A binder to this site on the MIP18 family-like domain-containing protein faces a mixed chemical problem: nonpolar side chains lie among acidic residues, a lysine and exposed backbone groups, spread over loops and helices. Covering such a surface displaces water, and any polar group buried in the process needs a new partner. The binder here is an antibody Fv. All structures and binding effects come from computed models of the complex, and none is measured.

Target sequence: MVTEEKIRAALKECYDPEIPVNIVDLGLIYDIRIDGDNVEVDMTLTAPGCPMHVPMSEDARQKIEAIDGVKSAKVNVVWDPPWSPERLSSDAKKALGFGA

Starting Fv: VH: QVQLVQSGAEVKKPGASVKVSCKASGYDFKKYQTNWVRQAPGQGLEWMGWIKPHYDYADYAQKVQGRVTMTADTSTSTAYMDLRSLRSDDTAVYYCARGLRIQELLGMDVWGQGTTVTVSS VL: DIVMTQTPLSLSVTPGQPASISCKSSQSLLYRNGINYLYWYLQKPGQPPQLLIYEASNRASGVPDRFSGSGSGTDFTLKISRVEAEDVGIYYCMQDDENPFTFGQGTKVEIK

Predicted complex (target, then binder):
């Protein structure tokens, strides 16, 4: 059975190419939608105009499609609302030196 | 070799502004935060804030919030601290210092030579 | 703000003798990842500060093994096993657990 928990676990294997923190802990995942075996994810990036959005979204898509029971995955890169450091997990804030 | 080189000493009147530069070399500037720390004559160290060039994001000590702007120019690997509405108690040596929080080295491991700012009427 | 309290504020040491500096924080600096966000710096006369110890107990590159840091939570200690003339200066502890980052008052170490 496809669950949001399994999708988040797979997405935790995806990393920003310049920041060694997974994209879930970076707060880049805005929405996860599950329709049976089909998954759609909205994600963003820490900096607008970063050319790495294509490799990152493709990595996320592939990781989701590798989940047992997932038939298809689509990853949309969205820019609204803009990402801000407030979206970082507590562990990511510590690792990146934002202070609590 | 890793190095931070700061702009020269400044003498200012109360109410003026000062902009101190901090040029980085020998490392990937955009991947490190740059801190600003000041030291009044005969006093201890006071952290003022940092800039993280990768995020184009700065955070300031509450005491100087509203009077300070910290920026970075990644094309020249230079950090700037602009302190406005200067008062006599802003007289200090201002240091820039490199920090890394991306899993390799924590703390301010490389410091600039310091920039003396004197505020007097 | 996290208050960092150093004792003593001044220390006069015979060369070759040990020295010990205490730093106490007003709240725990230990995060659930097992890291204490506590640092020690030395400012030699006429120089910028230099990092000695990061994360309470790790020596920075190039720092002699006569320097050691210990402690956890709110109580931390810097020890110099045998003080040398080049160790003269002001020692600061610092926390970066939360904004603002704060330093202790400093401990001046002199040779007598």
């Amino acid at each position: 059975m496809v669950t949001e928990e399994k999708i988040r676990a797979a997405l935790k294997e995806c990393y920003d190419p310049e920041i060694p923190v997974n994209i879930v802990d970076l707060g880049l995942i805005y929405d996860i939608r599950i329709d049976g075996d089909n998954v759609e994810v909205d994600m963003t990036l820490t900096a607008p105009g970063c050319p790495m959005h294509v490799p990152m979204s493709e990595d996320a898509r592939q990781k989701i499609e590798a989940i047992d029971g997932v038939k298809s995955a689509k990853v949309n890169v969205v820019w609204d609302p803009p990402w801000s450091p407030e979206r970082l997990s507590s562990d990511a804030k510590k690792a990146l030196g934002f202070g609590a | 070799q890793v190095q931070l080189v700061q702009s020269g000493a400044e003498v200012k009147k109360p109410g003026a502004s000062v902009k101190v530069s901090c040029k980085a070399s020998g490392y990937d500037f955009k991947k490190y935060q740059t801190n600003w720390v000041r030291q009044a004559p005969g006093q201890g160290l006071e952290w003022m804030g940092w800039i993280k060039p990768h995020y184009d994001y700065a955070d300031y000590a509450q005491k100087v919030q509203g009077r300070v702007t910290m920026t970075a120019d990644t094309s020249t690997s230079t950090a700037y601290m602009d302190l406005r509405s200067l008062r006599s108690d802003d007289t200090a040596v201002y240091y820039c210092a490199r920090g890394l929080r991306i899993q390799e080295l924590l703390g301010m491991d490389v410091w600039g030579q310091g920039t003396t700012v004197t505020v007097s009427s | 703000d996290i208050v960092m309290t150093q004792t003593p504020l001044s220390l006069s040491v015979t060369p070759g003798q040990p020295a010990s500096i205490s730093c106490k924080s007003s709240q725990s600096l230990l995060y659930r990842n097992g890291i204490n966000y506590l640092y020690w710096y030395l400012q030699k006369p006429g120089q910028p500060p230099q990092l000695l110890i990061y994360e309470a107990s790790n020596r920075a590159s190039g720092v002699p093994d006569r320097f050691s840091g210990s402690g956890s939570g709110t109580d931390f200690t810097l020890k110099i096993s045998r003080v040398e003339a080049e160790d003269v200066g002001i020692y600061y502890c610092m926390q970066d657990d939360e904004n603002p980052f704060t330093f202790g008052q400093g401990t001046k170490v002199e040779i007598k």

Binder residues are marked HC (heavy chain) or LC (light chain) and numbered sequentially along each chain, not by an antibody scheme; unmarked residues belong to the target. In the starting model, CDR-H2 meets E18, I19, T46, W83, P85 and F98, CDR-H3 touches P20, L96 and G97, and the light chain engages S90, D91, K94 and A100. Each variant is compared with the template, the best design so far, which is initially the starting Fv.

HC R101→Q with LC R32→H leaves predicted affinity essentially unchanged, and the template is retained. HC Q101 gives up the arginine's packing against L96 and G97, while LC H32 replaces a salt bridge to D91 with a hydrogen bond. Either these losses cost little, or a new contact between HC L105 and A95 offsets them.

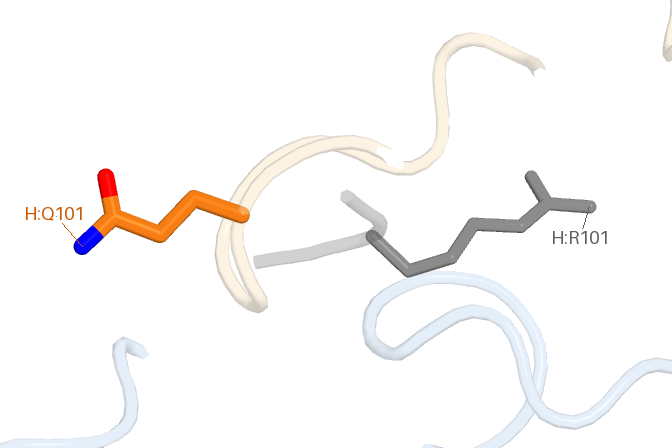
HC R101→Q, with the old binder overlaid on the new pose, the old side chain gray and the new one orange; target residues, blue in close-ups, are too distant to appear here. Here and below, any dashes link polar atoms that lie close in one sampled model; only those that persist from model to model count as bonds in the text.

With HC Y57→H and LC R32→W, predicted affinity decreases sharply. In the template, HC Y57 lies against P85 and F98, and LC R32 pairs with D91. The variant cannot be placed reliably, perhaps because it shrinks an aromatic surface and removes a complementary charge at once.

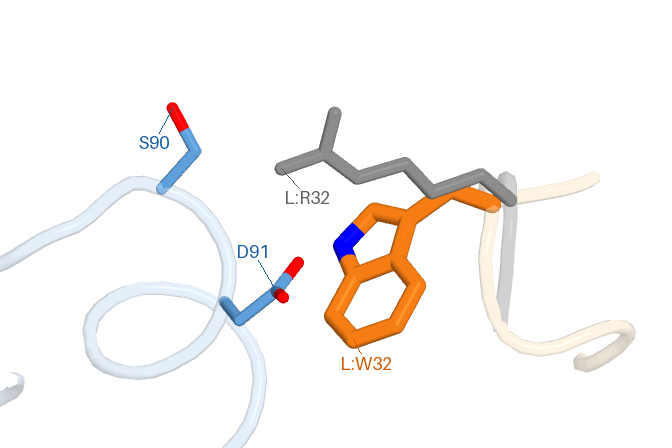
LC R32→W, overlaid on the template pose, beside S90 and D91.

Combining HC Y55→D and HC R101→G causes a large decrease in predicted affinity. No dependable pose emerges. Aspartate would put a charge where tyrosine meets I19, T46, W83 and F98, a probably costly exchange in such nonpolar surroundings, and glycine removes the side chain that touches L96 and G97.

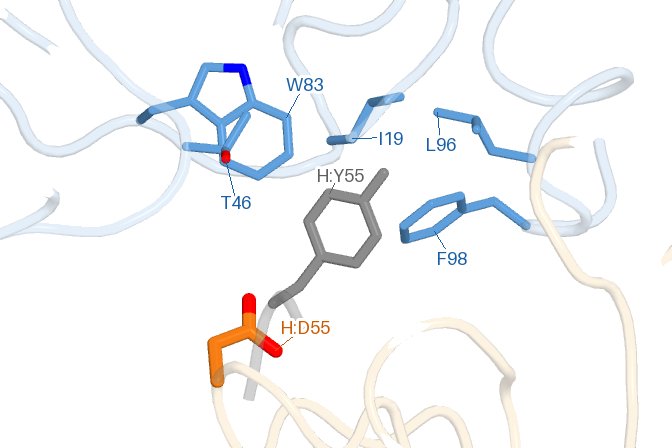
HC Y55→D, overlaid on the template pose, among I19, T46, W83, L96 and F98.

For LC Y31→S with LC D97→Y, predicted affinity decreases steeply, and the binding mode is uncertain. LC Y31 ordinarily hydrogen-bonds to S90 and D91 and rests against K94, while LC D97 forms a salt bridge with K94 and backbone hydrogen bonds with K94 and A100. The lysine thus stands to lose both an aromatic neighbor and its countercharge.

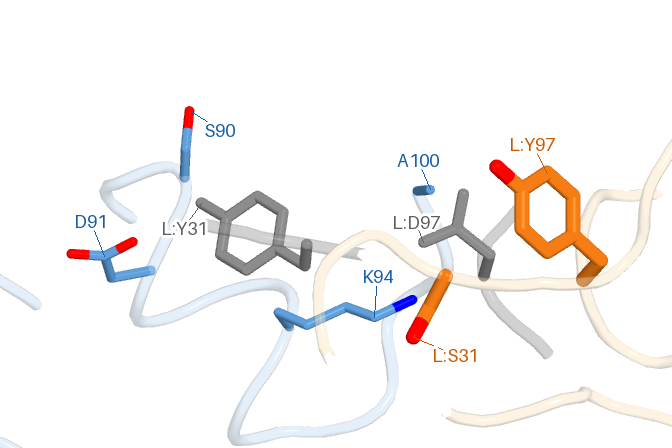
LC Y31→S and LC D97→Y with S90, D91, K94 and A100.

HC H54→Y together with HC Y55→F increases predicted affinity, and this variant becomes the template. Where histidine only touches E18, HC Y54 hydrogen-bonds to it and also reaches I19. HC F55 retains I19, W83 and F98 as partners but not T46, and HC Q103 gains a backbone hydrogen bond to A95. The pair plausibly works by adding a hydroxyl beside a carboxylate and removing one from a nonpolar patch.

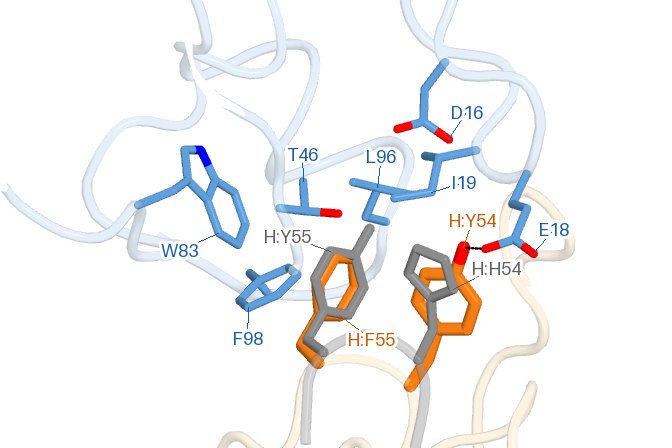
HC H54→Y and HC Y55→F near E18, I19, W83 and F98.

When HC F55→Y accompanies LC Y37→H, predicted affinity decreases greatly. HC Y55 keeps the same packing partners, but LC H37 only grazes K94, and the backbone bond from HC Q103 to A95 disappears. Poorer coverage of the lysine may compound a cost of the restored hydroxyl.

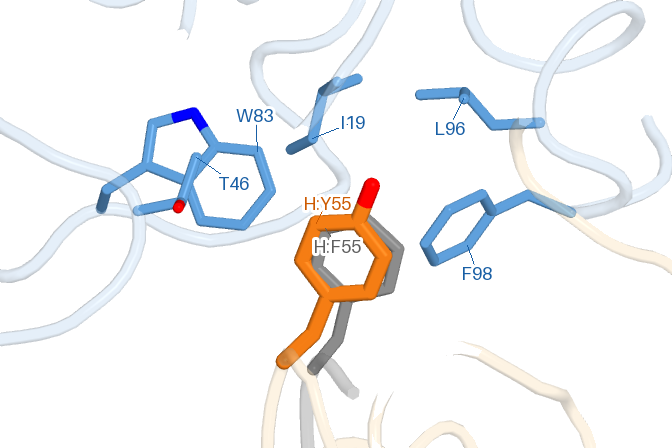
HC F55→Y among I19, T46, W83, L96 and F98.

Predicted affinity decreases for HC F55→Y paired with HC Y57→L. The ring at HC 55 keeps its neighbors, whereas leucine holds P85 but no longer reaches F98. HC Y54 also loses its hydrogen bond to E18, and HC I102 leaves P20 and L96, suggesting a loosening beyond the substituted positions.

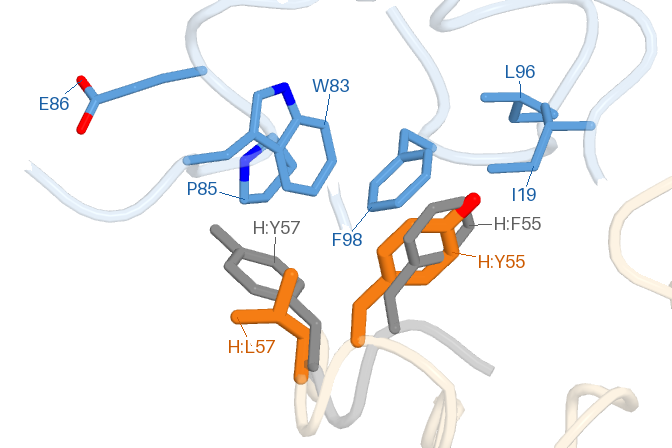
HC F55→Y and HC Y57→L with I19, W83, P85, E86, L96 and F98.

The variant carrying HC W50→I and HC Y54→D shows a decrease in predicted affinity. Neither new side chain maintains a target contact, so the tryptophan's packing against F98 and the tyrosine's interactions with E18 and I19 are lost. Isoleucine is probably too small, and aspartate may be repelled by E18.

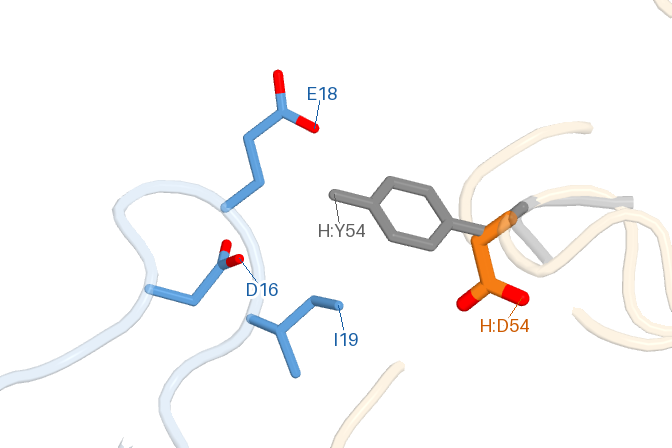
HC Y54→D beside D16, E18 and I19.

Introducing HC F55→Y with LC R32→H decreases predicted affinity. HC Y55 packs as before, while LC H32 offers a hydrogen bond to D91 in place of the arginine's salt bridge there and its bond to S90. Since the same histidine is tolerated alongside HC R101→Q, suspicion falls on the tyrosine, although the backgrounds differ.

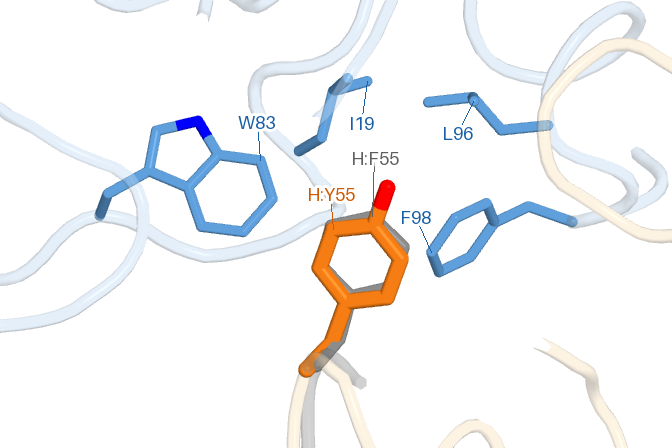
HC F55→Y near I19, W83, L96 and F98.

With HC K52→N and HC L100→N, predicted affinity increases, and both substitutions enter the template. HC N52 stays against F98 but gives up the lysine's hydrogen bonds to the L96 and G97 backbone; HC N100 touches G97 as leucine does. Meanwhile, HC Q33 gains a bond to the G97 backbone, and HC F55 extends to T46 and P85. A shorter residue at HC 52 may let its neighbors settle closer, though neither substitution is tested alone.

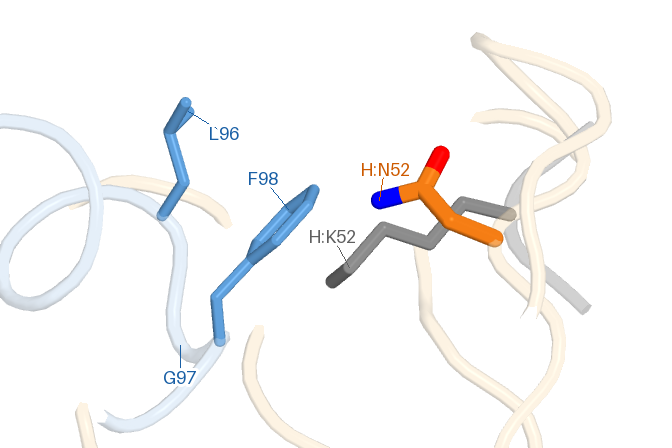
HC K52→N beside L96, G97 and F98.

HC F55→Y plus LC F101→Y decreases predicted affinity. Either ring at LC 101 merely brushes G97, F98 and G99, whereas HC Y55 loses the phenylalanine's contacts with T46 and L96. This points toward a poorly accommodated hydroxyl at HC 55, without excluding a light-chain effect.

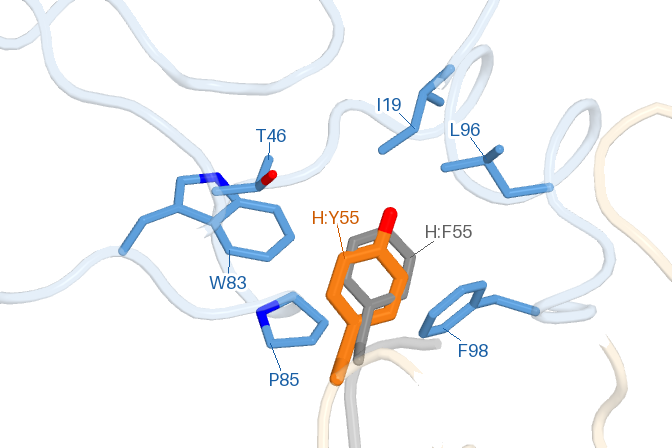
HC F55→Y with I19, T46, W83, P85, L96 and F98.

LC Y31→K combined with LC R32→E brings a large decrease in predicted affinity, and no reliable complex is obtained. The template's tyrosine engages S90, D91 and K94, and its arginine pairs with D91. In that geometry, lysine would approach K94 and glutamate would face D91, making like-charge repulsion a reasonable explanation.

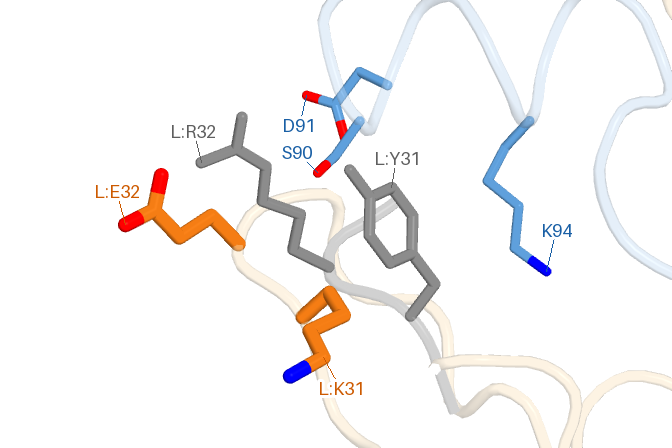
LC Y31→K and LC R32→E near S90, D91 and K94.

For HC N52→H with HC R101→S, predicted affinity increases, and the template takes on both substitutions. Histidine preserves the contact with F98, and serine, only skimming L96, replaces an arginine that by now has no persistent partner. Elsewhere, HC K31 forms a salt bridge with E18, HC Q103 bonds to the E18 backbone, and HC L105 meets A95. These indirect gains apparently outweigh lost packing of HC F55 with T46, HC Y57 with F98 and HC I102 with P20.

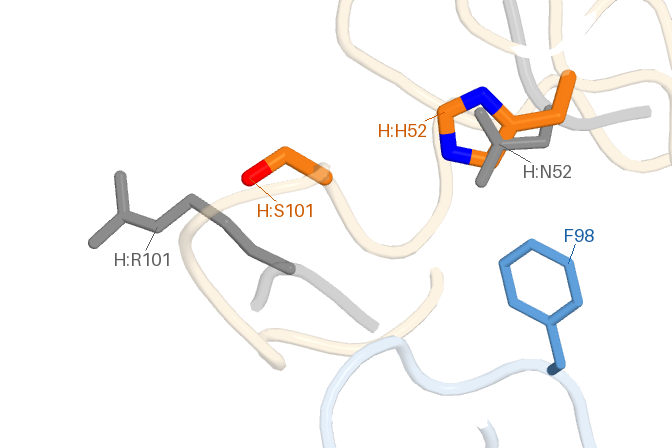
HC N52→H and HC R101→S, shown with F98.

Pairing LC Y31→H with LC Y37→V decreases predicted affinity. Histidine keeps K94 but loses D91, and valine reproduces neither the packing nor the backbone hydrogen bond that LC Y37 makes with K94. Heavy-chain contacts with E18, I19 and L96 also lapse. Both tyrosines seem useful for combining a broad ring with a far-reaching hydroxyl.

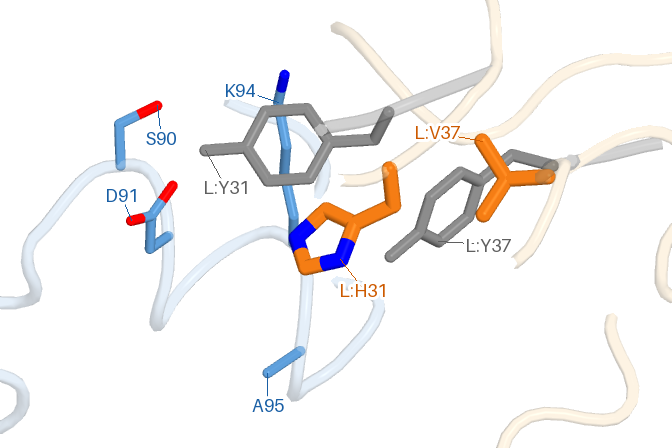
LC Y31→H and LC Y37→V beside S90, D91, K94 and A95.

With HC Y57→D and LC Y37→Q, predicted affinity decreases markedly. Aspartate retains P85 but loses E86, whose like charge may repel it, and HC F55 also parts from P85. Glutamine scarcely reaches K94 and lacks the tyrosine's backbone bond, so polarity alone appears insufficient at LC 37.

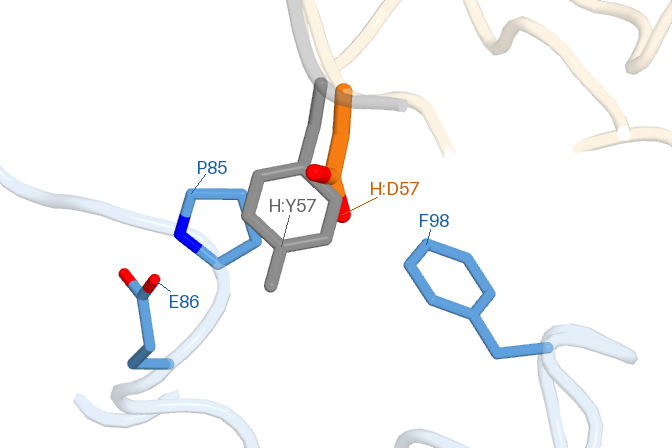
HC Y57→D near P85, E86 and F98.

HC F55→Y alongside LC N99→E strongly decreases predicted affinity. HC Y55 loses L96, while LC 99 trades a marginal contact with G99 for one with F98. Although LC Y31 gains a bond to the D91 backbone, HC H52 and LC F101 both release F98, and HC I102 releases I19. A hydroxyl and a carboxylate near F98 may together disturb its nonpolar enclosure.

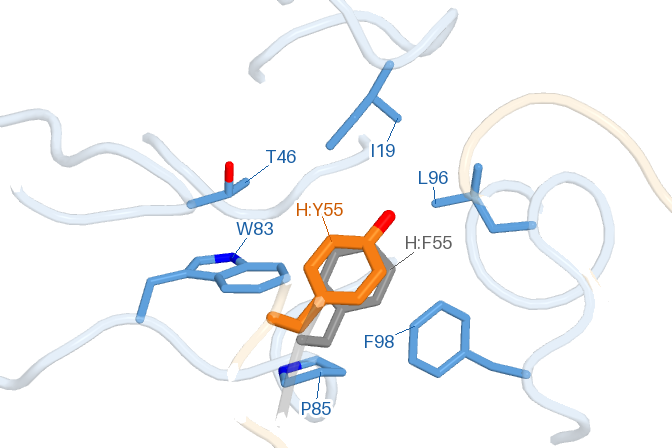
HC F55→Y amid I19, T46, W83, P85, L96 and F98.

When HC W50→I is joined by HC L105→S, predicted affinity decreases sharply. Isoleucine again fails to reach F98, and serine keeps only a trace of the leucine's contact with A95 and L96. Other contacts rearrange: HC Y57 regains F98, for example, while LC F101 loses it and LC Y37 loses its bond to K94. The gains presumably cannot replace so much nonpolar surface.

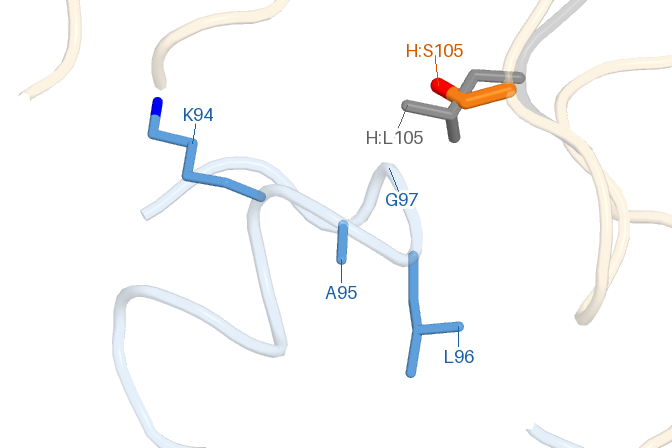
HC L105→S beside K94, A95, L96 and G97.

HC F55→Y with HC L105→K decreases predicted affinity. Lysine bonds to the A95 backbone and lies against A95 and G97, but both substituted positions lose L96, and HC Y55 also loses I19. New contacts from HC I102 and LC Y31 seem inadequate compensation, particularly as HC K31 and HC Q103 disengage from E18 and HC Y54 from I19.

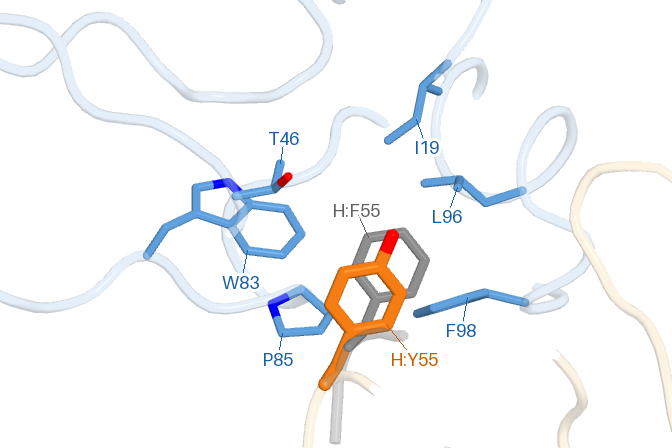
HC F55→Y, shown with I19, T46, W83, P85, L96 and F98.

The best design overall is the template established by HC N52→H and HC R101→S. Relative to the start, it carries HC K52→H, HC H54→Y, HC Y55→F, HC L100→N and HC R101→S, with an unchanged light chain. Its predicted affinity is far higher, and its interface is modelled with confidence.

Final Fv: VH: QVQLVQSGAEVKKPGASVKVSCKASGYDFKKYQTNWVRQAPGQGLEWMGWIHPYFDYADYAQKVQGRVTMTADTSTSTAYMDLRSLRSDDTAVYYCARGNSIQELLGMDVWGQGTTVTVSS VL: DIVMTQTPLSLSVTPGQPASISCKSSQSLLYRNGINYLYWYLQKPGQPPQLLIYEASNRASGVPDRFSGSGSGTDFTLKISRVEAEDVGIYYCMQDDENPFTFGQGTKVEIK

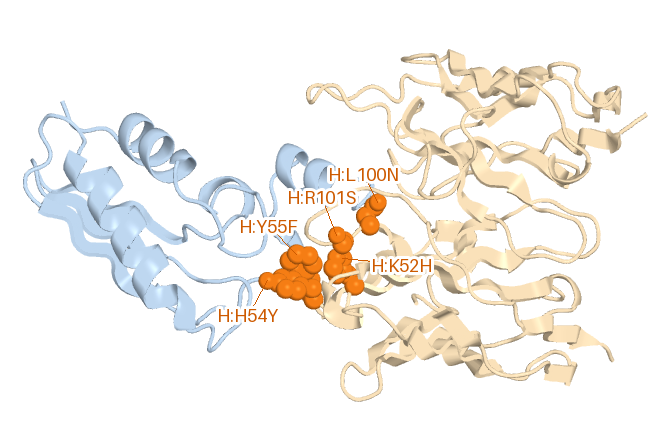
The whole final complex, with the target pale blue, the binder pale orange and side chains that differ from the start as orange spheres.

The predictions favor a nonpolar center bordered by matched polar groups, although paired substitutions make each positional preference an inference. At the center, they favor phenylalanine at HC 55 against I19, W83, P85, L96 and F98, tryptophan at HC 50 against F98, tyrosine at HC 57 over P85, and leucine at HC 105 against A95 and L96. Histidine at HC 52, asparagine at HC 100 and serine at HC 101 fit this arrangement, in which HC Q33 and HC N100 hydrogen-bond to the G97 backbone. At the borders, E18 is served by tyrosine at HC 54 and lysine at HC 31, D91 by tyrosine at LC 31 and arginine at LC 32, and K94 by tyrosines at LC 31 and LC 37 with aspartate at LC 97.

The predictions disfavor acidic side chains facing E18, E86 or D91, a positive charge beside K94, and smaller replacements for the contacting tryptophan and tyrosines at HC 50, HC 57, LC 31 and LC 37. They also disfavor polarity at HC 55, where every variant that restores the tyrosine hydroxyl has lower predicted affinity than its template.